Target, a thiol peroxidase from Planctomycetota: MAERTGLVTMKGNPLTLTGNEVKVGQKAPDVDLVANDLSTVKLSSLSKGKVCIIACVPSLDTPVCDVETRRFNVEAGNLGSSVAVLTVSMDLPFAQARWCGAAGVKNVQTLSDHRDAAFGKAYGVEIQGLRLLARAVFVVDKKGVVQYVEIVKEVTSEPNYAAALEAAKKLL

Starting design, an 81-residue minibinder: GSMTQEEFLRLLARFLEENRSRLSEFARRFYEAMLRQAREEPISERALRRAEDLLEEARQYARSRFEVYQALFKIFMALLQ

Computed backbone of the complex, before any changes:
Amino acid sequence: MAERTGLVTMKGNPLTLTGNEVKVGQKAPDVDLVANDLSTVKLSSLSKGKVCIIACVPSLDTPVCDVETRRFNVEAGNLGSSVAVLTVSMDLPFAQARWCGAAGVKNVQTLSDHRDAAFGKAYGVEIQGLRLLARAVFVVDKKGVVQYVEIVKEVTSEPNYAAALEAAKKLL
Amino acid sequence: GSMTQEEFLRLLARFLEENRSRLSEFARRFYEAMLRQAREEPISERALRRAEDLLEEARQYARSRFEVYQALFKIFMALLQ
Repeated sequence: MAERTGLVTMKGNPLTLTGNEVKVGQKAPDVDLVANDLSTVKLSSLSKGKVCIIACVPSLDTPVCDVETRRFNVEAGNLGSSVAVLTVSMDLPFAQARWCGAAGVKNVQTLSDHRDAAFGKAYGVEIQGLRLLARAVFVVDKKGVVQYVEIVKEVTSEPNYAAALEAAKKLL
Repeated sequence: GSMTQEEFLRLLARFLEENRSRLSEFARRFYEAMLRQAREEPISERALRRAEDLLEEARQYARSRFEVYQALFKIFMALLQ
């Protein structure tokens, strides 16, 4: 598994990402994720026929992840059914469901990578040694091709919402 | 009851040591470094109280290796905001 340094920090402490780098122009890797009801779902089945914004976060139970996911929830509502917005984290499915209920989130689907870190490995966003995903955003077109990638350097910082949303809008 | 920053950091260090076998070598070293970073600057009373609540929850309920990893991340995020 590839190791990449210099890309992410937590409060200035450097971290290493493991997994395969995903680049613009590449076919989005397909992986199994765990839905809130514990069913296994393929990422491709959730994005089929749609532009897909895939955000990954370290944990929904932290302030920045909460703000980010609520922001994407609002924007998903504005973009309509032609865009799928997915948030992936290492949180257990029950924790994600609890967070969604408490937050009133209806337009973003949360998916768990806790079992095998399959998403983290396939997208190169697993934080080595911490059992967490970095903060990153991928936008995938209707043909399943990656058209936007942001890896947020400081994990406590928000992603560039405007850039991600603009990338998604251009693909509709 | 609120405790001093020094008292809290000693308790957090104990939690980290008690869970040493559940952590990879990298995770242990990483959080030990973050603990040292936390000693270098005053932590606000609000951040300290949030971290105290999270640590108490973790000491009472975090049983699996996965739960310990999640708890440590949340505690340090609250502590070092």

The site comprised target strand residues M10, N13 and L15, the adjoining K11, the stretch from P58 to V64, and loops around M90, L130 and T156. The starting binder engaged it mainly through helices 2 and 4. All structures and mutational effects were computed, and none was measured experimentally. Each round mutated the best design so far, termed the template.

## Round 1: K74V

K74V ranked about level with the starting design, which remained the template. Valine gave up a salt bridge from helix 4 to target D61 but lay against D61 and T62, suggesting that this charge pair was dispensable.

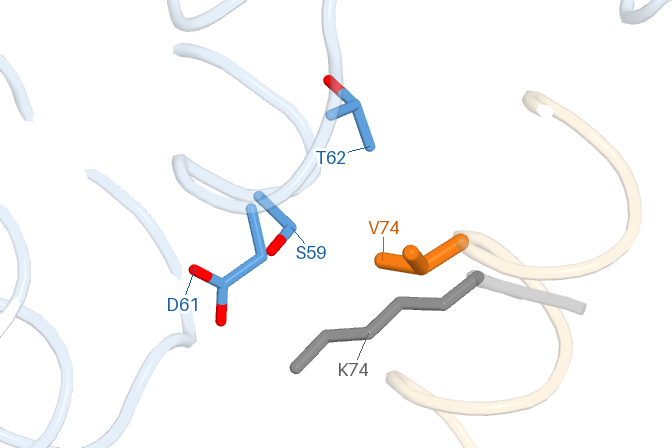
K74V with target S59, D61 and T62 (old side chain gray, new one orange, target residues blue). In every panel, a dashed line is a polar contact in that particular model; the description keeps to bonds found in a majority of the models.

## Round 2: S24D/A27V/F30H/F73L

S24D/A27V/F30H/F73L scored far below the template, and the variant could not be placed reliably. Binder F30 and F73 had both contacted target M10 and neighboring leucines, while binder S24 had hydrogen-bonded to the target G129 backbone. Disrupted aromatic packing was a plausible cause, although no mutation was isolated.

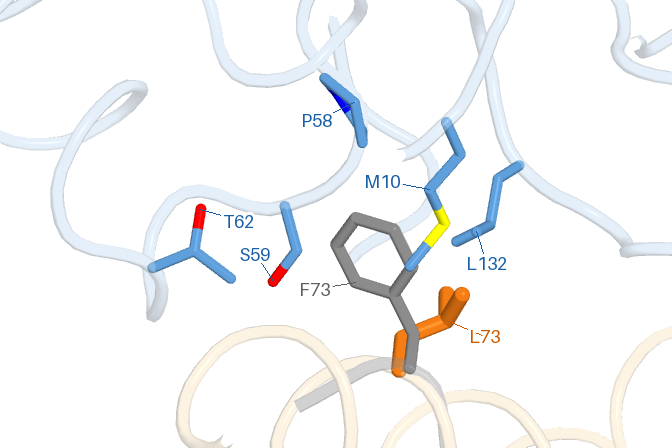
F73L, laid onto the earlier design's pose, with target M10, P58, T62 and L132.

## Round 3: Y69N/Q70R/L80W

Y69N/Q70R/L80W was predicted to bind better and became the template. Along helix 4, N69 replaced tyrosine packing against target L130 and R131 with an L130 contact that included a backbone hydrogen bond. R70 formed a salt bridge to target D91, which glutamine had only grazed. W80 lost a backbone hydrogen bond to target K11 but covered both M10 and K11. Any of these could have contributed.

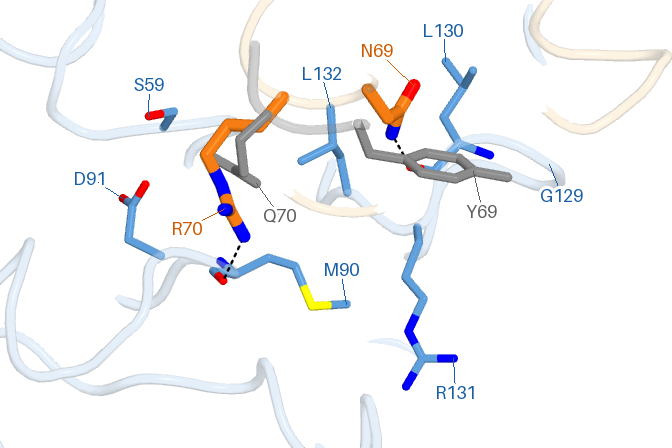
Q70R and Y69N with target D91, L130 and R131.

## Round 4: M34W/F66W/K74L

Predicted affinity was lower for M34W/F66W/K74L. Binder W34 reached beyond target M10 to N13 and L15, and binder W66 added contact with target M90 and a hydrogen bond to the R131 backbone. However, binder L74 lost the salt bridge to target D61, and binder F26 and F30 lost target L130 and M10, respectively. The added bulk may have displaced existing packing.

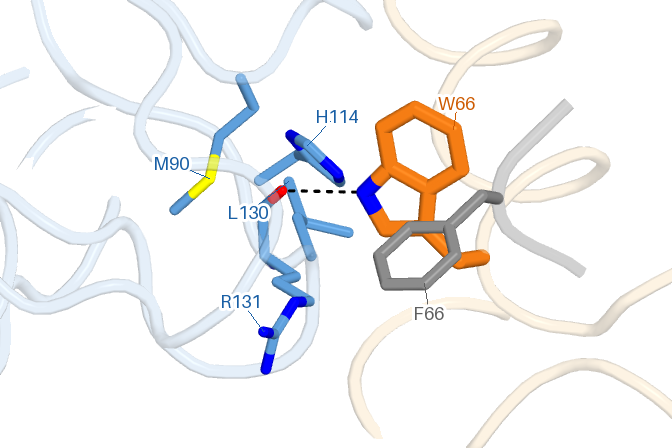
F66W with target M90, H114, L130 and R131.

## Round 5: R70P

R70P was predicted to destabilize the complex. The salt bridge to target D91 disappeared, and proline made no lasting contact in its place. Lacking a backbone amide hydrogen, it may also have distorted helix 4, consistent with binder N69 losing its hold on target L130.

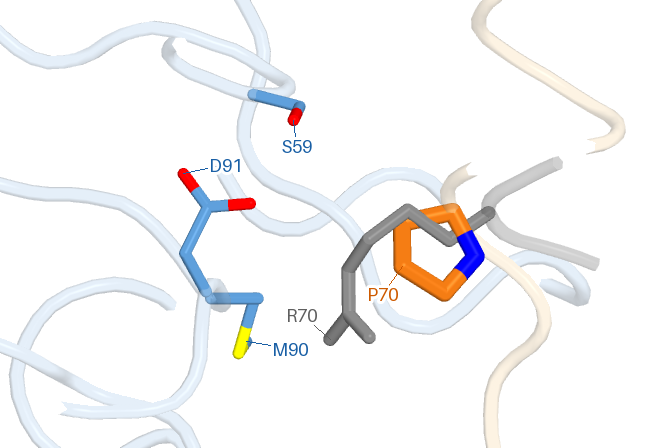
R70P with target S59, M90 and D91.

## Round 6: N69S/F73Y/F76D

N69S/F73Y/F76D ranked far lower and yielded no dependable binding mode. It shortened the side chain bonded to the target L130 backbone, added a hydroxyl to the ring lying among target M10, P58, L130 and L132, and introduced a charge near M10. This nonpolar patch may have tolerated polar groups poorly.

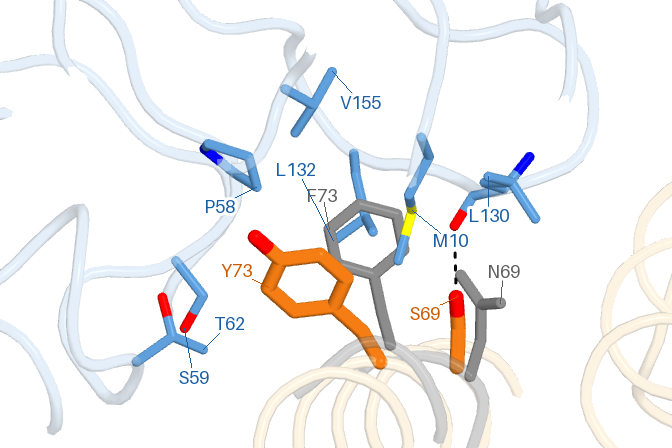
F73Y and N69S with target M10, P58, L130 and L132.

## Round 7: M34N

M34N scored above the template and was carried forward. On helix 2, methionine had rested against target M10, whereas asparagine only brushed M10 and N13. Meanwhile, binder F26, F30 and F73 gained contacts with target L15, N13 and V155, respectively. The benefit thus appeared indirect, with the smaller residue perhaps letting the aromatic rings settle.

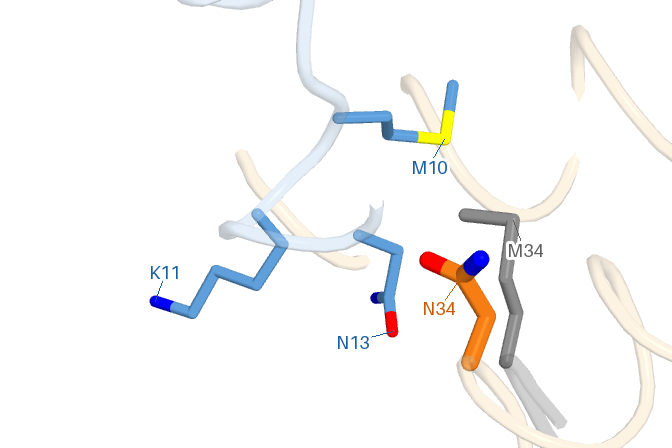
M34N with target M10, K11 and N13.

## Round 8: A33Q/N34W/Q81L

A33Q/N34W/Q81L was predicted to bind far worse. Binder Q33 gained a hydrogen bond to target N13, and the terminal leucine added target T156 to the P63 and V64 contacts. Binder W34 covered target M10, N13 and L15, but binder F30 lost the first two and F26 the third. As in round 4, tryptophan seemed to compete with these rings, although it was never tested alone.

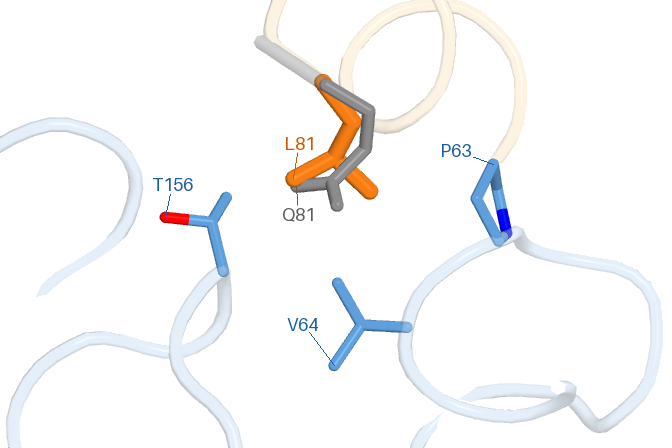
Q81L with target P63, V64 and T156.

## Round 9: Y31G

Y31G lowered predicted affinity. Removing this helix 2 ring abolished its contact with target L130, and binder F30 lost target N13. Both reduced nonpolar burial and the low helix propensity of glycine could have been responsible.

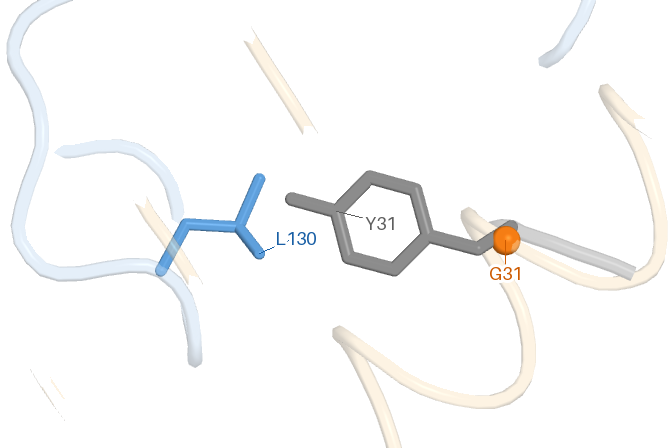
Y31G with target L130.

## Round 10: K74V

K74V, made on the current template, was predicted to stabilize the complex and was retained. Valine kept the contact with target T62 and gave up D61, while binder N34 gained a hydrogen bond to target N13 and binder F66 reached target L132. In the resulting design, binder R70 paired with target D61, possibly making the lysine redundant. That arginine had been absent in round 1, when the same mutation was neutral.

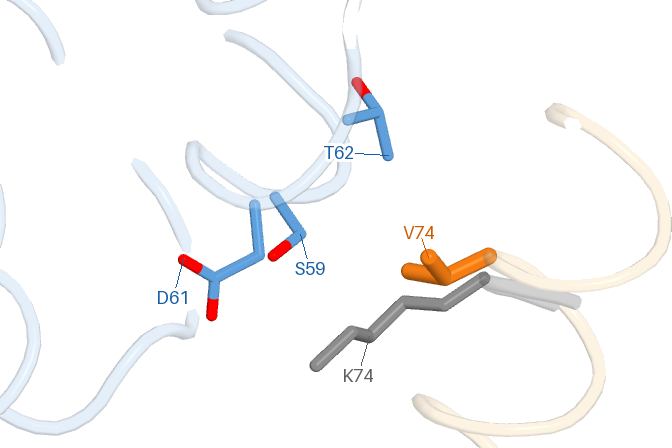
K74V with target S59, D61 and T62.

## Round 11: F30W/Q37R/R70V/M77L

F30W/Q37R/R70V/M77L scored far below the template, with no trustworthy model of the complex. Binder Q37 had hydrogen-bonded to target N13 and the K11 backbone, and binder R70 had engaged target S59 and D61, polar interactions unavailable to valine. The other two mutations reshaped side chains flanking target M10. Their separate effects were unresolved.

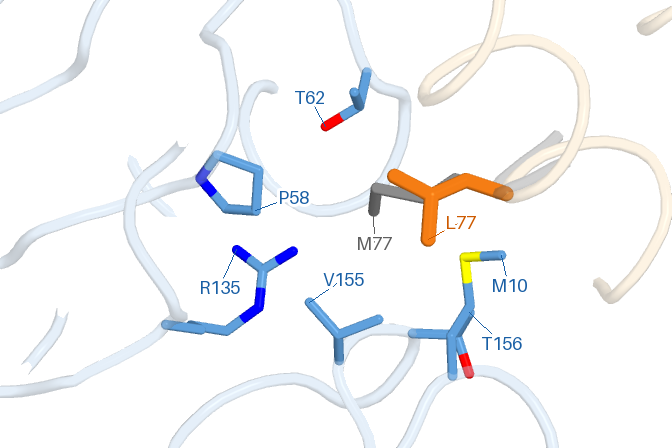
M77L with target M10, P58, T62 and T156.

## Round 12: A27L/E41K/F73I/Q81E

Predicted affinity fell sharply with A27L/E41K/F73I/Q81E, and the binder's placement became uncertain. E41K reversed a loop charge that had paired with target K11, and F73I removed the ring from a hydrophobic pocket including target M10, I127 and L132. A27L added bulk near target L130, and Q81E charged a side chain that had bonded to the target T156 backbone. Each was a possible liability.

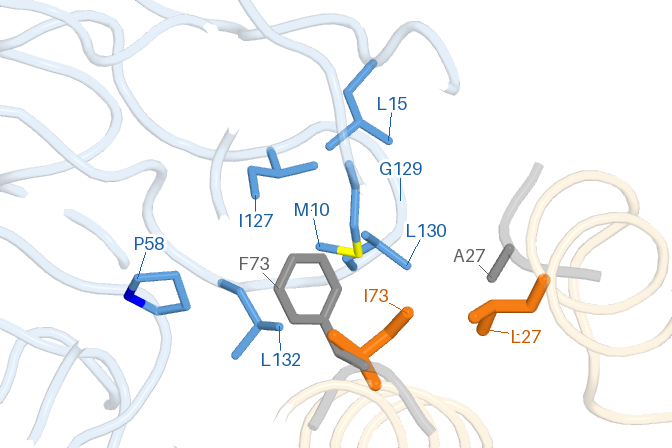
F73I and A27L with target M10, P58, I127, L130 and L132.

## Round 13: N69D

N69D ranked lower than the template. Asparagine had contacted target L130 and hydrogen-bonded to its backbone, whereas aspartate only skimmed G129 and L130. Because the two side chains are similar in size, the result pointed to the lost amide donor or the cost of burying a charge.

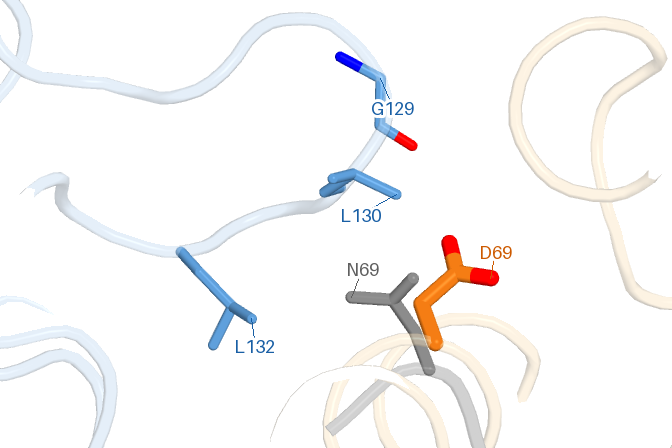
N69D with target G129, L130 and L132.

## Round 14: Y31F/Q60R/F66H/M77H

Y31F/Q60R/F66H/M77H had higher predicted affinity and became the template. Binder H77 kept methionine's contacts with target M10, T62 and T156, lost P58, and added P63, V64 and a hydrogen bond to R135. Binder H66 exchanged target M90 and L132 for R131, bonding to its backbone. Binder F31 still met target L130, and R60 on helix 3 made no persistent contact. Histidine's ability to both pack and hydrogen-bond may have helped, although the mutations were only assessed together.

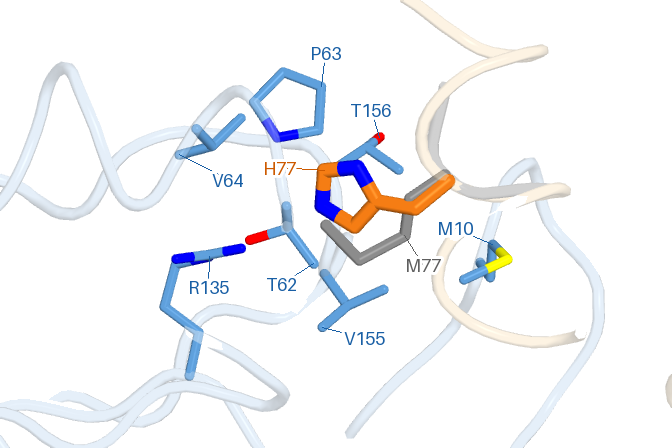
M77H with target M10, T62, P63, V64, R135 and T156.

## Round 15: Q37E/E41I/F76R/A78I

Q37E/E41I/F76R/A78I was predicted to bind far worse, and no reliable arrangement emerged. Q37E removed the amide that had bonded to target K11 and N13, and E41I removed the countercharge to K11. Binder F76 and A78 had been marginal to the interface, so disruption around target K11 was a plausible explanation, though effects on the binder's fold could not be excluded.

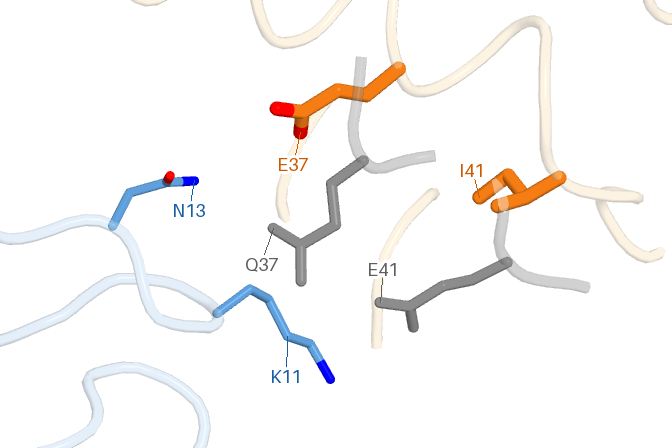
Q37E and E41I with target K11 and N13.

## Round 16: H77N

H77N scored below the template. The shorter side chain retained only target T62, losing M10, P63, V64, T156 and the hydrogen bond to R135. This single mutation suggested that polarity alone was insufficient and that the ring's reach mattered.

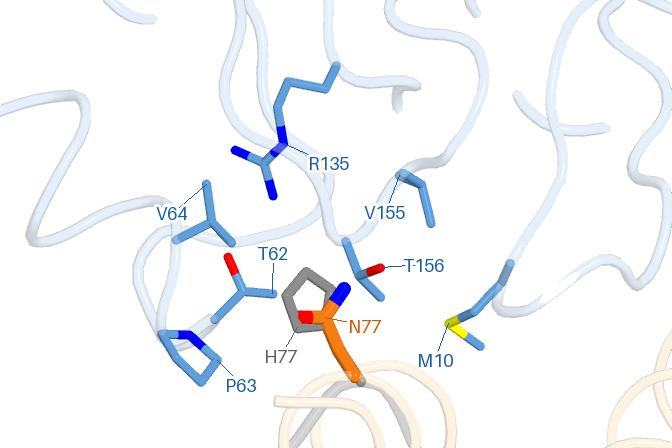
H77N with target M10, T62, P63, V64, R135 and T156.

## Round 17: F26D/A33H/E41R/F73M

F26D/A33H/E41R/F73M was predicted to destabilize the complex strongly. Binder M73 kept only target M10 and L132 from the phenylalanine's pocket, and E41R turned the salt bridge with target K11 into a like-charge pair. F26D largely gave up target Q128. A new hydrogen bond from binder H33 to target N13 evidently did not compensate.

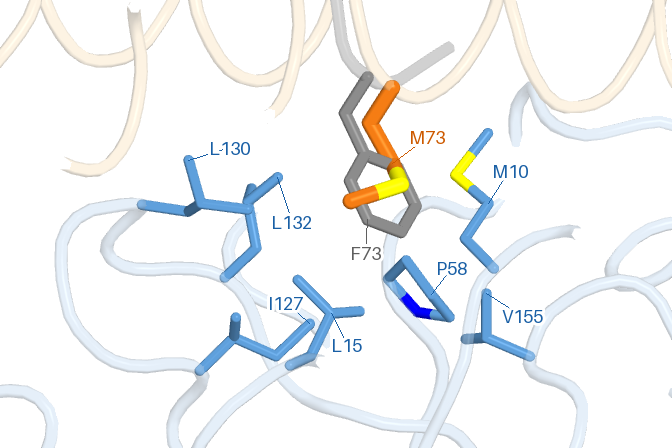
F73M with target M10, P58, I127, L130, L132 and V155.

## Round 18: F30M/R50Y/H77Y

F30M/R50Y/H77Y ranked far lower. Binder M30 exchanged target N13 for L130, and Y50 on helix 3 kept target P63 while bonding to the D61 backbone. Binder Y77 retained the hydrogen bond to target R135 but lost M10, and binder Q81 lost its bond to target T156. These modest changes did not readily explain so large a decline.

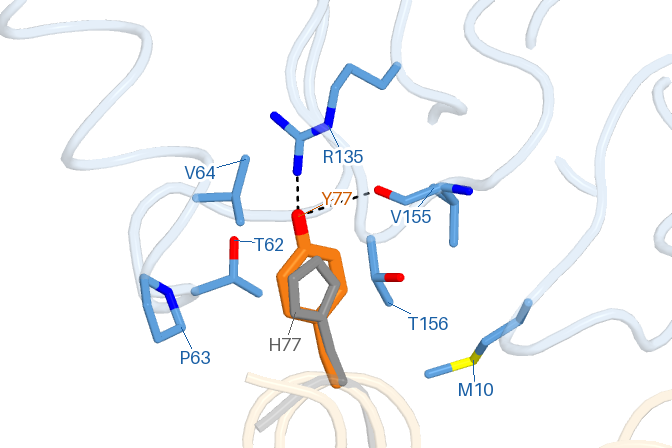
H77Y with target M10, T62, P63, V64, R135 and T156.

## Final design and target preferences

The best design came from round 14 and ranked far above the start, with a confidently predicted interface. It carried Y31F/M34N/Q60R/F66H/Y69N/Q70R/K74V/M77H/L80W.

Final sequence: GSMTQEEFLRLLARFLEENRSRLSEFARRFFEANLRQAREEPISERALRRAEDLLEEARRYARSRHEVNRALFVIFHALWQ

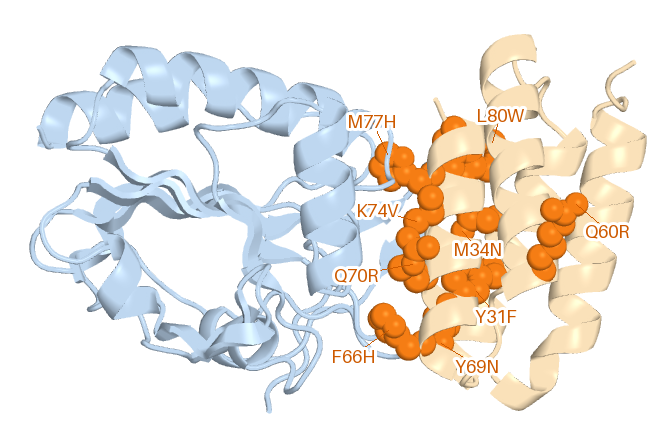
The final complex, with the target pale blue, the binder pale orange and side chains differing from the start as orange spheres.

The predictions favored an aromatic core: binder F73 in the pocket of target M10, P58, I127, L130, L132 and V155, binder F30 across target M10, N13 and L15, and a ring at position 31 against target L130. Beside it, histidine at position 77 combined broad packing with a hydrogen bond to target R135. The favored polar rim placed neutral amides at binder positions 69 (target L130) and 37 (target K11 and N13), arginine at 70 near target D61 or D91, and glutamate at 41 opposite target K11. Compact residues suited binder positions 34 and 74, while H66 and W80 were supported only in combination.

The predictions disfavored glycine at binder position 31, aspartate at 69, proline at 70 and asparagine at 77. Combinations that replaced binder F30, F73 or E41, or put tryptophan at 34, always ranked lower, even when they created new contacts.